Fitting a nanobody to a helical face of a Sulfobacillus monooxygenase

A helical surface that mixes acidic and oily side chains poses a chemical problem: a binder must cover the nonpolar atoms without stripping water from charges it cannot pair. The target here, an antibiotic biosynthesis monooxygenase from Sulfobacillus (possibly one domain of it), offered such a surface to a nanobody. All structures and outcomes below were computed from models of the interface, not measured.

Target sequence: MVVLTAHYVTRPEDTDAILTDLATMTELVRMHEPGCAEYRVLRRVDQPHELLLYEAYQDQAALEAHSATAYFQEIVLGRIVPRLISRERTLWTVAGDPV

Starting nanobody: QVQLQESGGGLVQAGGSLRLSCAVSGITSSDYHVYWYRQAPGKQRELVAIILSTSVAFYADSAKGRFTISRDNTKNTVYLQMDNLKPEDTAVYYCNARHAAAKYWGQGTQVTVSS

This is the structural model for those sequences.
């Protein structure tokens, strides 16, 4: 299991449009990516323009397949990322899993 | 008040074609995405196709090569052209518009494909 977190800082005027695009991503991942166990979009309670994506992939190949999809390139790279103030991604493993 | 109205459903022979329409009213810009879903009796609702506000489209594997989603922003209408229809395509088809983090649903249109 490979876990990715992506912290998005948005301009307040862009947050709703970015959430709309992320909802589209969630549906496409559900439709096309059986190797993605979780794809969740969280909105920070006290800073609602900050978003956290929690993504769980069965393995590294499933993560790479996600990044290679046409919709990732069109929606995430083409529509969302250019509008972000910042984007910070961190990779994790499940604590207690073998190295 | 946002309203979605599907039309164009009906009975068709296998191998035939139908064109569904989704008329969107109450959204003052063209900045919305539209999804087509379908639900067969006793099955979960499944996504068929998506069209972004930019007219970029994505398809479920079951629809790819047979269905085409398109939009006319001057009419605020989204279309689903369905070709080479199969009995397995029999379902209620729903359009869903997404704008400013809100979701809007139509009431659905029945498509029945006879063998």
């Amino acid at each position: 299991m490979v876990v990715l977190t992506a912290h998005y800082v948005t301009r307040p005027e862009d947050t709703d449009a970015i959430l709309t695009d992320l909802a589209t991503m969630t549906e496409l991942v559900r439709m096309h990516e059986p190797g993605c166990a979780e794809y969740r979009v969280l909105r920070r309670v006290d800073q609602p323009h900050e978003l956290l994506l929690y993504e769980a992939y069965q393995d590294q190949a499933a993560l790479e397949a996600h990044s290679a999809t046409a919709y990732f390139q069109e929606i995430v790279l083409g529509r969302i990322v250019p509008r972000l103030i910042s984007r910070e991604r961190t990779l994790w493993t499940v604590a207690g899993d073998p190295v | 008040q946002v309203q979605l109205q599907e039309s164009g459903g009906g009975l068709v022979q296998a191998g035939g074609s139908l064109r569904l329409s989704c008329a969107v009213s109450g959204i003052t810009s063209s900045d919305y995405h539209v999804y087509w879903y379908r639900q067969a009796p006793g099955k979960q609702r499944e996504l068929v196709a998506i069209i972004l506000s930019t007219s970029v489209a994505f398809y479920a594997d079951s629809a790819k090569g047979r269905f085409t989603i398109s939009r006319d922003n001057t009419k605020n209408t989204v279309y689903l052209q369905m070709d080479n229809l199969k009995p397995e395509d029999t379902a209620v088809y729903y359009c869903n518009a997404r704008h400013a983090a809100a979701k809007y649903w139509g009431q659905g249109t029945q498509v029945t494909v006879s063998s």

Residues are numbered sequentially along each chain, not by an antibody convention. Every substitution was made in the nanobody, and each round began from the best design so far, called the template.

Round 1 combined H33N and Y35L in CDR1, F58I in CDR2 and A100P in CDR3. H33 had hydrogen-bonded to target D21, and Y35 to target T24 while packing against T24 and E27. F58 had rested on target L28, Y71 and E74, and A100 had grazed D16 and T20. With these in place, predicted binding fell. The variant had no reliable pose, and no single substitution could be blamed.

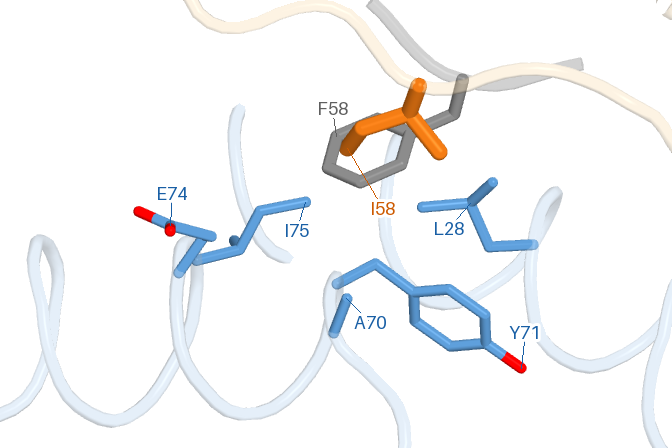
F58I near target L28, Y71 and E74, with the old side chain gray, the new one orange and target residues blue. In every panel, a dashed line is a polar contact in that particular model; the text counts only contacts that most of the models share.

Round 2 tested F58L alone, replacing the ring that lay against target L28, Y71 and E74. The variant was expected to bind much less tightly than the template. It could not be placed with confidence. Leucine is also hydrophobic, so the patch probably needed the breadth of a flat aromatic ring as well.

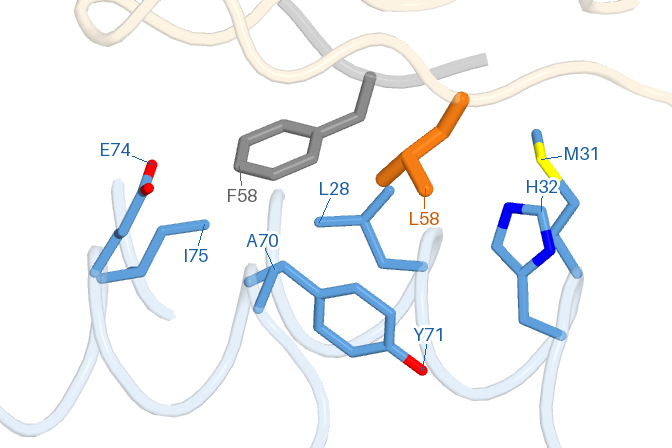
F58L beside target L28, Y71 and E74.

Round 3 introduced H33K, V56Y, R98F and A100T. H33 had bonded to target D21 and V56 had packed on E74, while R98 and A100 in CDR3 had only brushed the helix around target T20. Judged against the template, the set conferred greatly diminished predicted binding. No dependable pose emerged to show which change mattered.

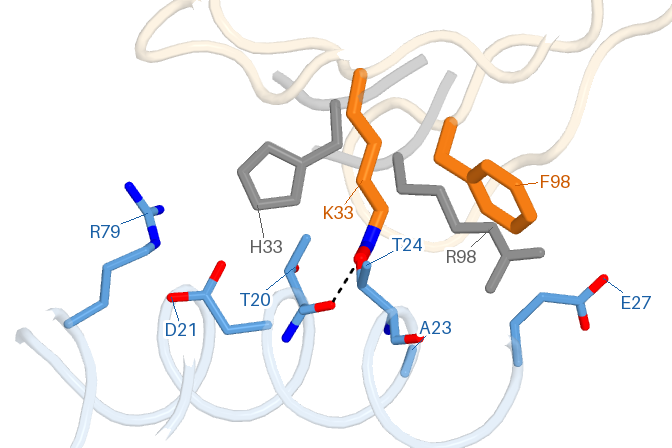
H33K and R98F, with target T20, D21, T24 and E27.

Round 4 made A102R, at a CDR3 position with no steady target contact. Predicted binding rose sharply, and the variant became the template. The arginine had no steady contact either, so contacts did not explain the gain. A positive charge near an acidic surface, or a shift in the loop's shape, may have helped.

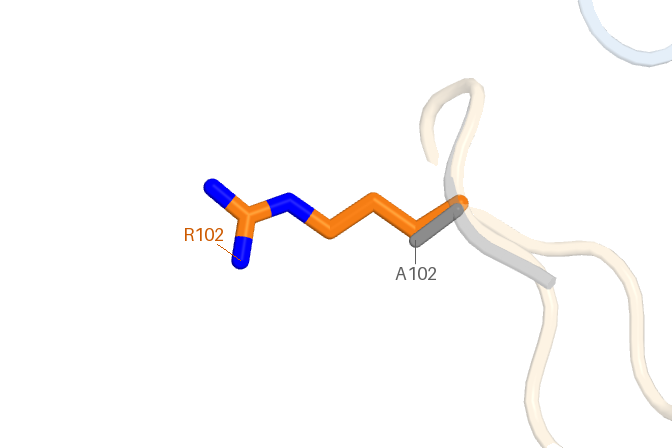
A102R, with no target residue close enough to be drawn.

Round 5 tried I50M in CDR2, where isoleucine had packed on target T24 and L28. The variant was predicted to bind far less tightly than the template, and its pose was uncertain. Methionine is nonpolar too, but longer and more flexible, which suggested that the site preferred a compact, branched shape.

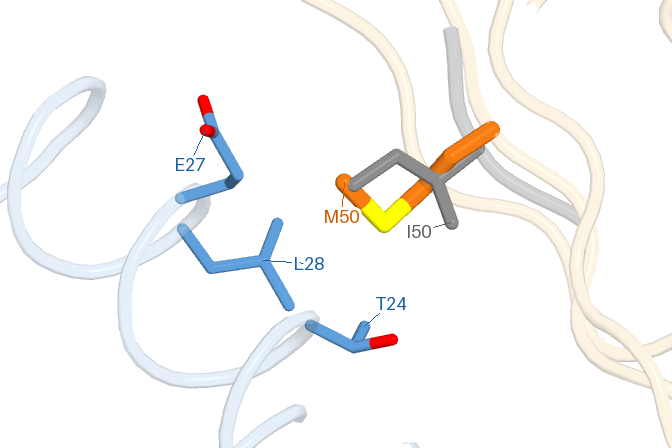
I50M facing target T24, E27 and L28.

Round 6 isolated Y35L. The tyrosine had hydrogen-bonded to both the side chain and backbone of target T24, and packed on T24 and E27. The substitution conferred diminished binding in the model. Leucine barely reached E27; binder Y37 gained a hydrogen bond to that glutamate, and F58 slid from target E74 to A70. These adjustments apparently could not repay the loss of the ring and its hydroxyl.

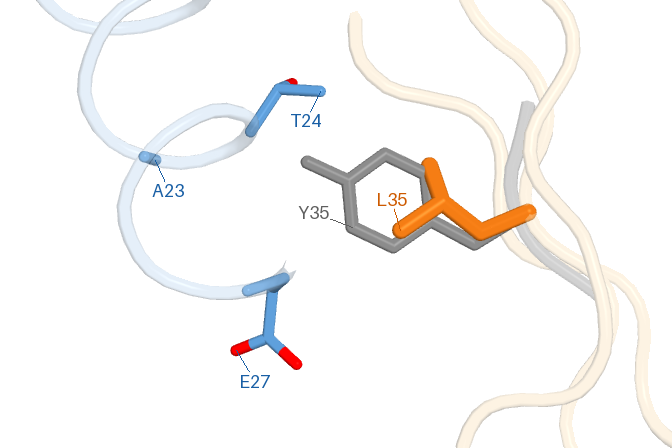
Y35L beside target A23, T24 and E27.

Round 7 joined Y35F, I50M, L52V and Y59W. Y35 and I50 had both met target T24, L52 had packed on target I75, and the backbone of Y59 had bonded to target H32. Computed binding fell steeply, leaving no trustworthy pose. Because I50M had been costly alone, the round did not reveal whether phenylalanine could stand in for Y35.

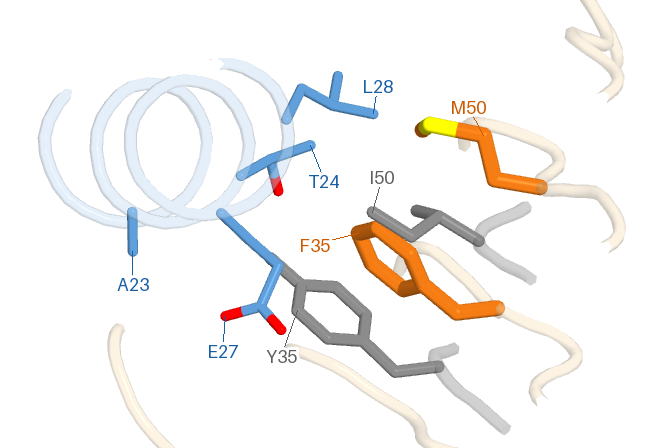
Y35F and I50M, with target T24, E27 and L28.

Round 8 placed F58R where the ring had covered target L28, Y71 and E74. The variant was expected to bind much more weakly than the template. No convincing pose was found. Arginine could in principle pair with E74, but probably made a poor cover for the neighboring leucine and tyrosine.

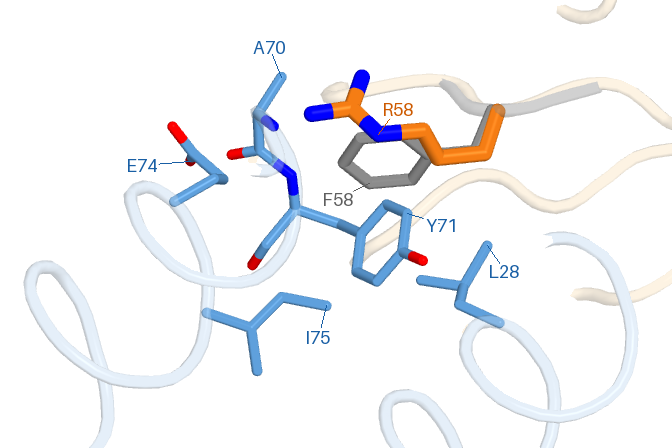
F58R laid onto the earlier design's pose, near target L28, Y71 and E74.

Round 9 made Y35H, L52A, F58E and Y59F, at residues that had contacted target T24, I75, L28 and H32, respectively. Together they conferred a large loss of predicted binding, and the pose was unresolved. A carboxylate at 58, close to target E74, was a plausible liability, although it was not tested alone.

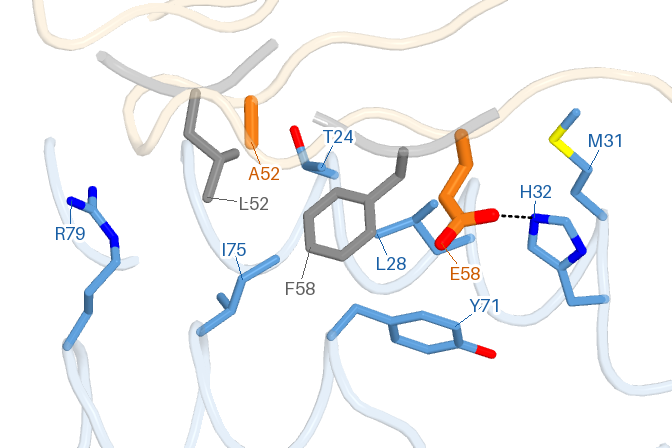
F58E and L52A, with target T24, L28, Y71 and I75.

Round 10 examined Y35Q, exchanging the tyrosine that held target T24 and E27 for a flexible amide. Predicted binding dropped greatly. Glutamine only grazed T24. Binder Y37 and R98 engaged E27 through a hydrogen bond and a salt bridge, and F58 again moved from E74 to A70. Since neither leucine nor glutamine had served, the position probably required tyrosine's combination of reach, rigidity and hydrogen bonding.

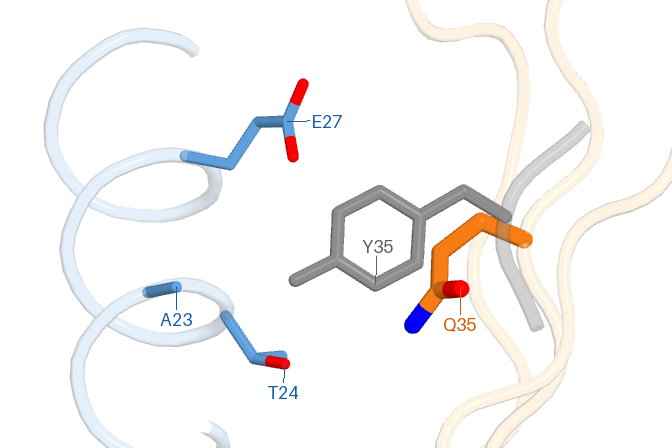
Y35Q beside target A23, T24 and E27.

Round 11 tested Y59K in CDR2, where the backbone had hydrogen-bonded to target H32. The variant was predicted to bind less tightly than the template. Lysine made only faint contact with target M31 and H32, the hydrogen bond was gone, and binder A101 lost its packing on target L19. A side chain can influence where its own backbone lies, and tyrosine may have held this segment in position.

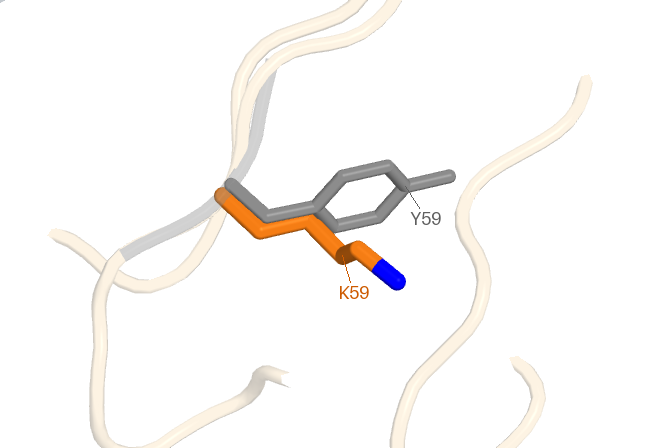
Y59K, with no target residue close enough to be drawn.

Round 12 rewrote CDR3 with R98A, H99Y, A100K and R102V. R98 and H99 had lightly touched the target around T20, the backbone of A100 had bonded to T20, and R102 had lacked a steady partner. The set conferred diminished predicted binding. The new residues at 98 to 100 barely touched the target and the backbone bond disappeared, although binder Y37 and K103 formed polar contacts with E27. Losing that bond or the arginine from round 4 may have contributed.

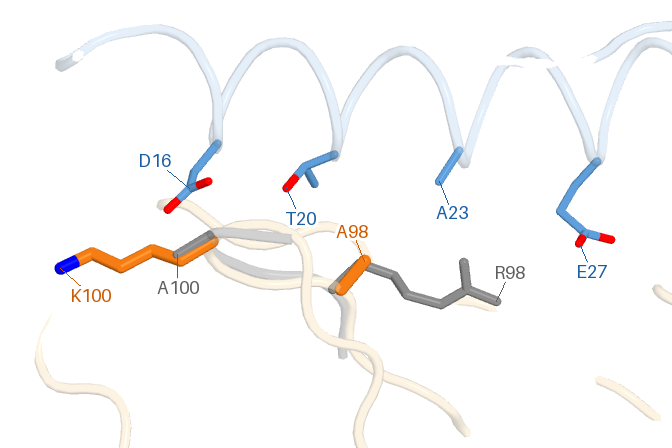
A100K and R98A, with target D16, T20, A23 and E27.

Round 13 made T54N in CDR2, where threonine had skimmed target E74 and R79. With asparagine in place, predicted binding rose, and the substitution was carried forward. N54 hydrogen-bonded to E74. Its amide extends farther than threonine's hydroxyl, which probably let it reach the carboxylate.

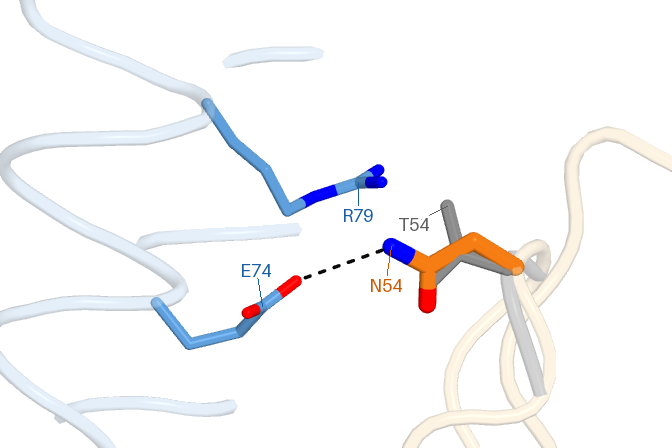
T54N near target E74 and R79.

Round 14 combined I50E, N54D, R98I and A100T. I50 had packed on target T24 and L28, N54 had bonded to E74, and the CDR3 pair had lain loosely near T20. The variant was expected to bind far less tightly than the template, and had no credible pose. An acid against L28 and another facing E74 were both likely to be unfavorable, but their effects were not separated.

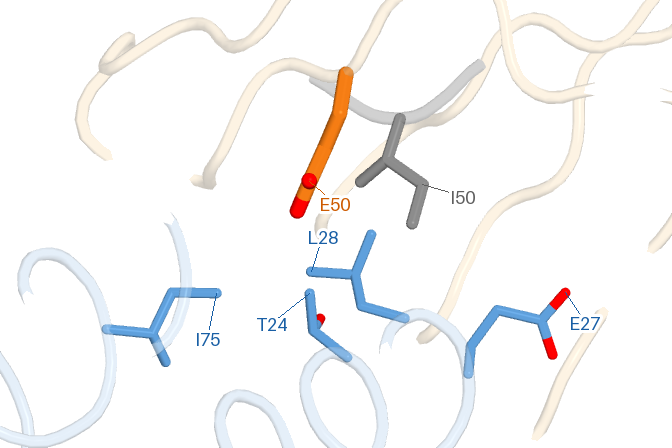
I50E facing target T24, E27, L28 and I75.

Round 15 brought together S30D and D31M in CDR1 with H99Y and A101V in CDR3. The CDR1 pair had made no steady contact, H99 had grazed target T20, and A101 had packed on D16 while its backbone bonded to T20. The set conferred improved predicted binding and became the template.

Y99 now packed on target D16 and hydrogen-bonded to it. Binder M31 and V101 only brushed target T20 and L19, respectively, and D30 remained unengaged. Elsewhere, H33 gained packing on T20, L52 on T24 and F58 on I75, while N54 lost its bond to E74. The interface seemed to have settled more closely overall. Y99 could not take sole credit, and in round 12 the same tyrosine had barely reached the target.

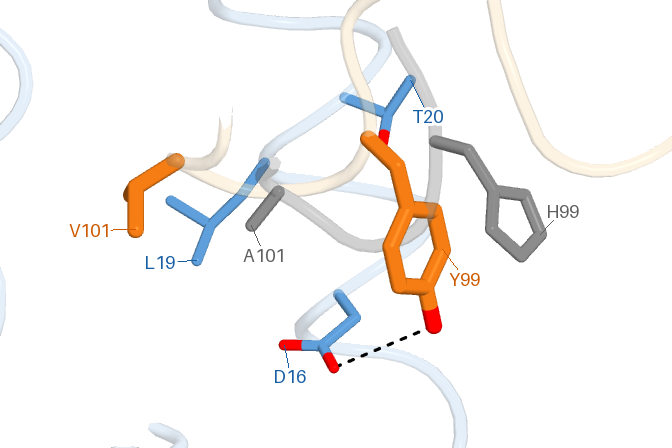
A101V and H99Y, with target D16, L19 and T20.

Round 16 tried I50R at the isoleucine packed on target T24 and L28. Predicted binding fell sharply, and the complex could not be modelled with confidence. As with methionine, a long chain probably fitted poorly, here with the added cost of burying a charge.

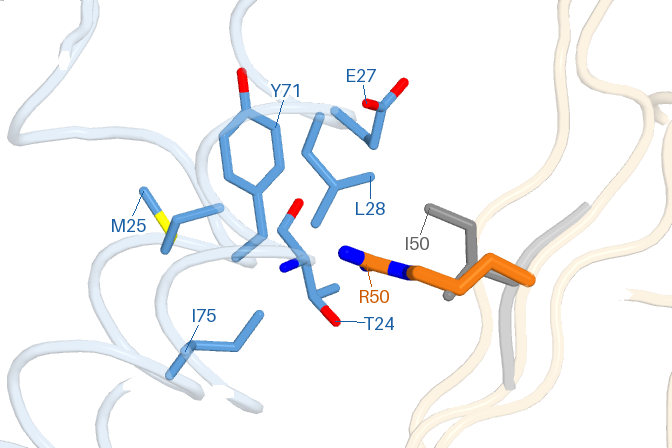
I50R laid onto the earlier design's pose, near target T24, E27 and L28.

Round 17 introduced Y35L, I50H, N54F and V56W. Y35 and I50 had gripped the helix around target T24, N54 had lightly touched E74 and R79, and V56 had packed on E74. The variant was predicted to bind much less tightly than the template. With no reliable pose, crowding by the new rings was only a possibility, and Y35L had already been unfavorable alone.

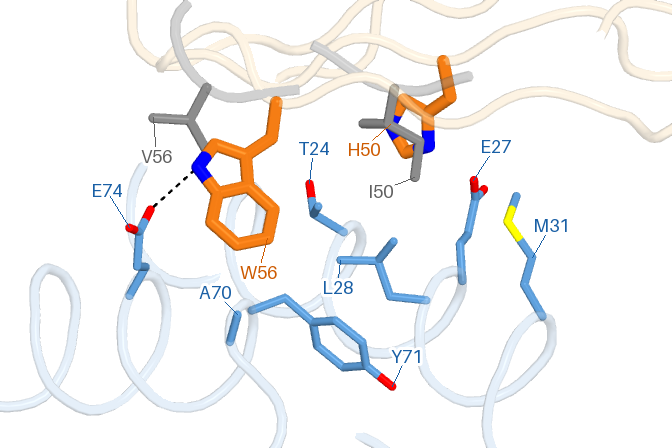
V56W and I50H, with target T24, L28, Y71 and E74.

Round 18 made H33T, removing an imidazole that had packed on target T20 and hydrogen-bonded to D21. The substitution conferred diminished predicted binding. Threonine merely grazed T20 and T24, and was probably too short to reach the aspartate.

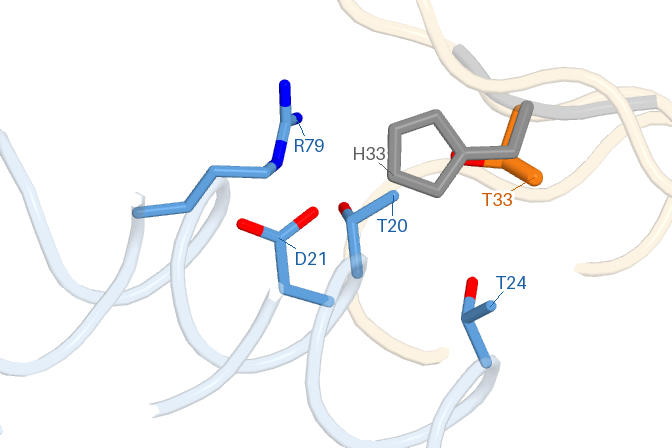
H33T near target T20, D21 and T24.

The best design was therefore the template from round 15, carrying S30D, D31M, T54N, H99Y, A101V and A102R. Its interface was confidently modelled, and its predicted binding was far better than that of the starting nanobody.

Final nanobody: QVQLQESGGGLVQAGGSLRLSCAVSGITSDMYHVYWYRQAPGKQRELVAIILSNSVAFYADSAKGRFTISRDNTKNTVYLQMDNLKPEDTAVYYCNARYAVRKYWGQGTQVTVSS

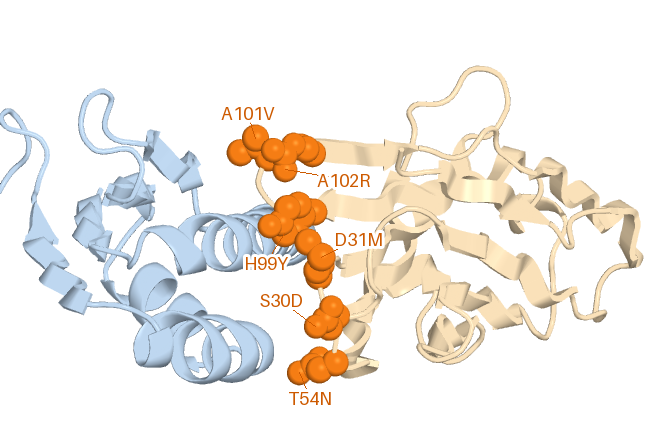
The final complex, with the target pale blue, the nanobody pale orange and side chains that differ from the start as orange spheres.

The predictions favored a closely fitted core: tyrosine at binder 35 to bond with target T24, compact isoleucine at 50 against T24 and L28, and phenylalanine at 58 across L28, Y71, E74 and I75. Histidine at 33 suited target D21, and tyrosine at 59 supported a backbone bond to target H32. Nonpolar L47, L52, V56 and A60 completed the packing, though none was tested alone.

Predicted gains came at the edges, from asparagine at 54 near target E74, arginine at 102 without a steady contact, and the group that included tyrosine at 99 against D16. In the final model, binder R98 also formed a salt bridge with target E27, and the A100 backbone bonded to T20. The predictions argued against charges at 50 or 58, against shortening residue 33 or 35, and against assuming that one hydrophobic side chain could replace another in the core.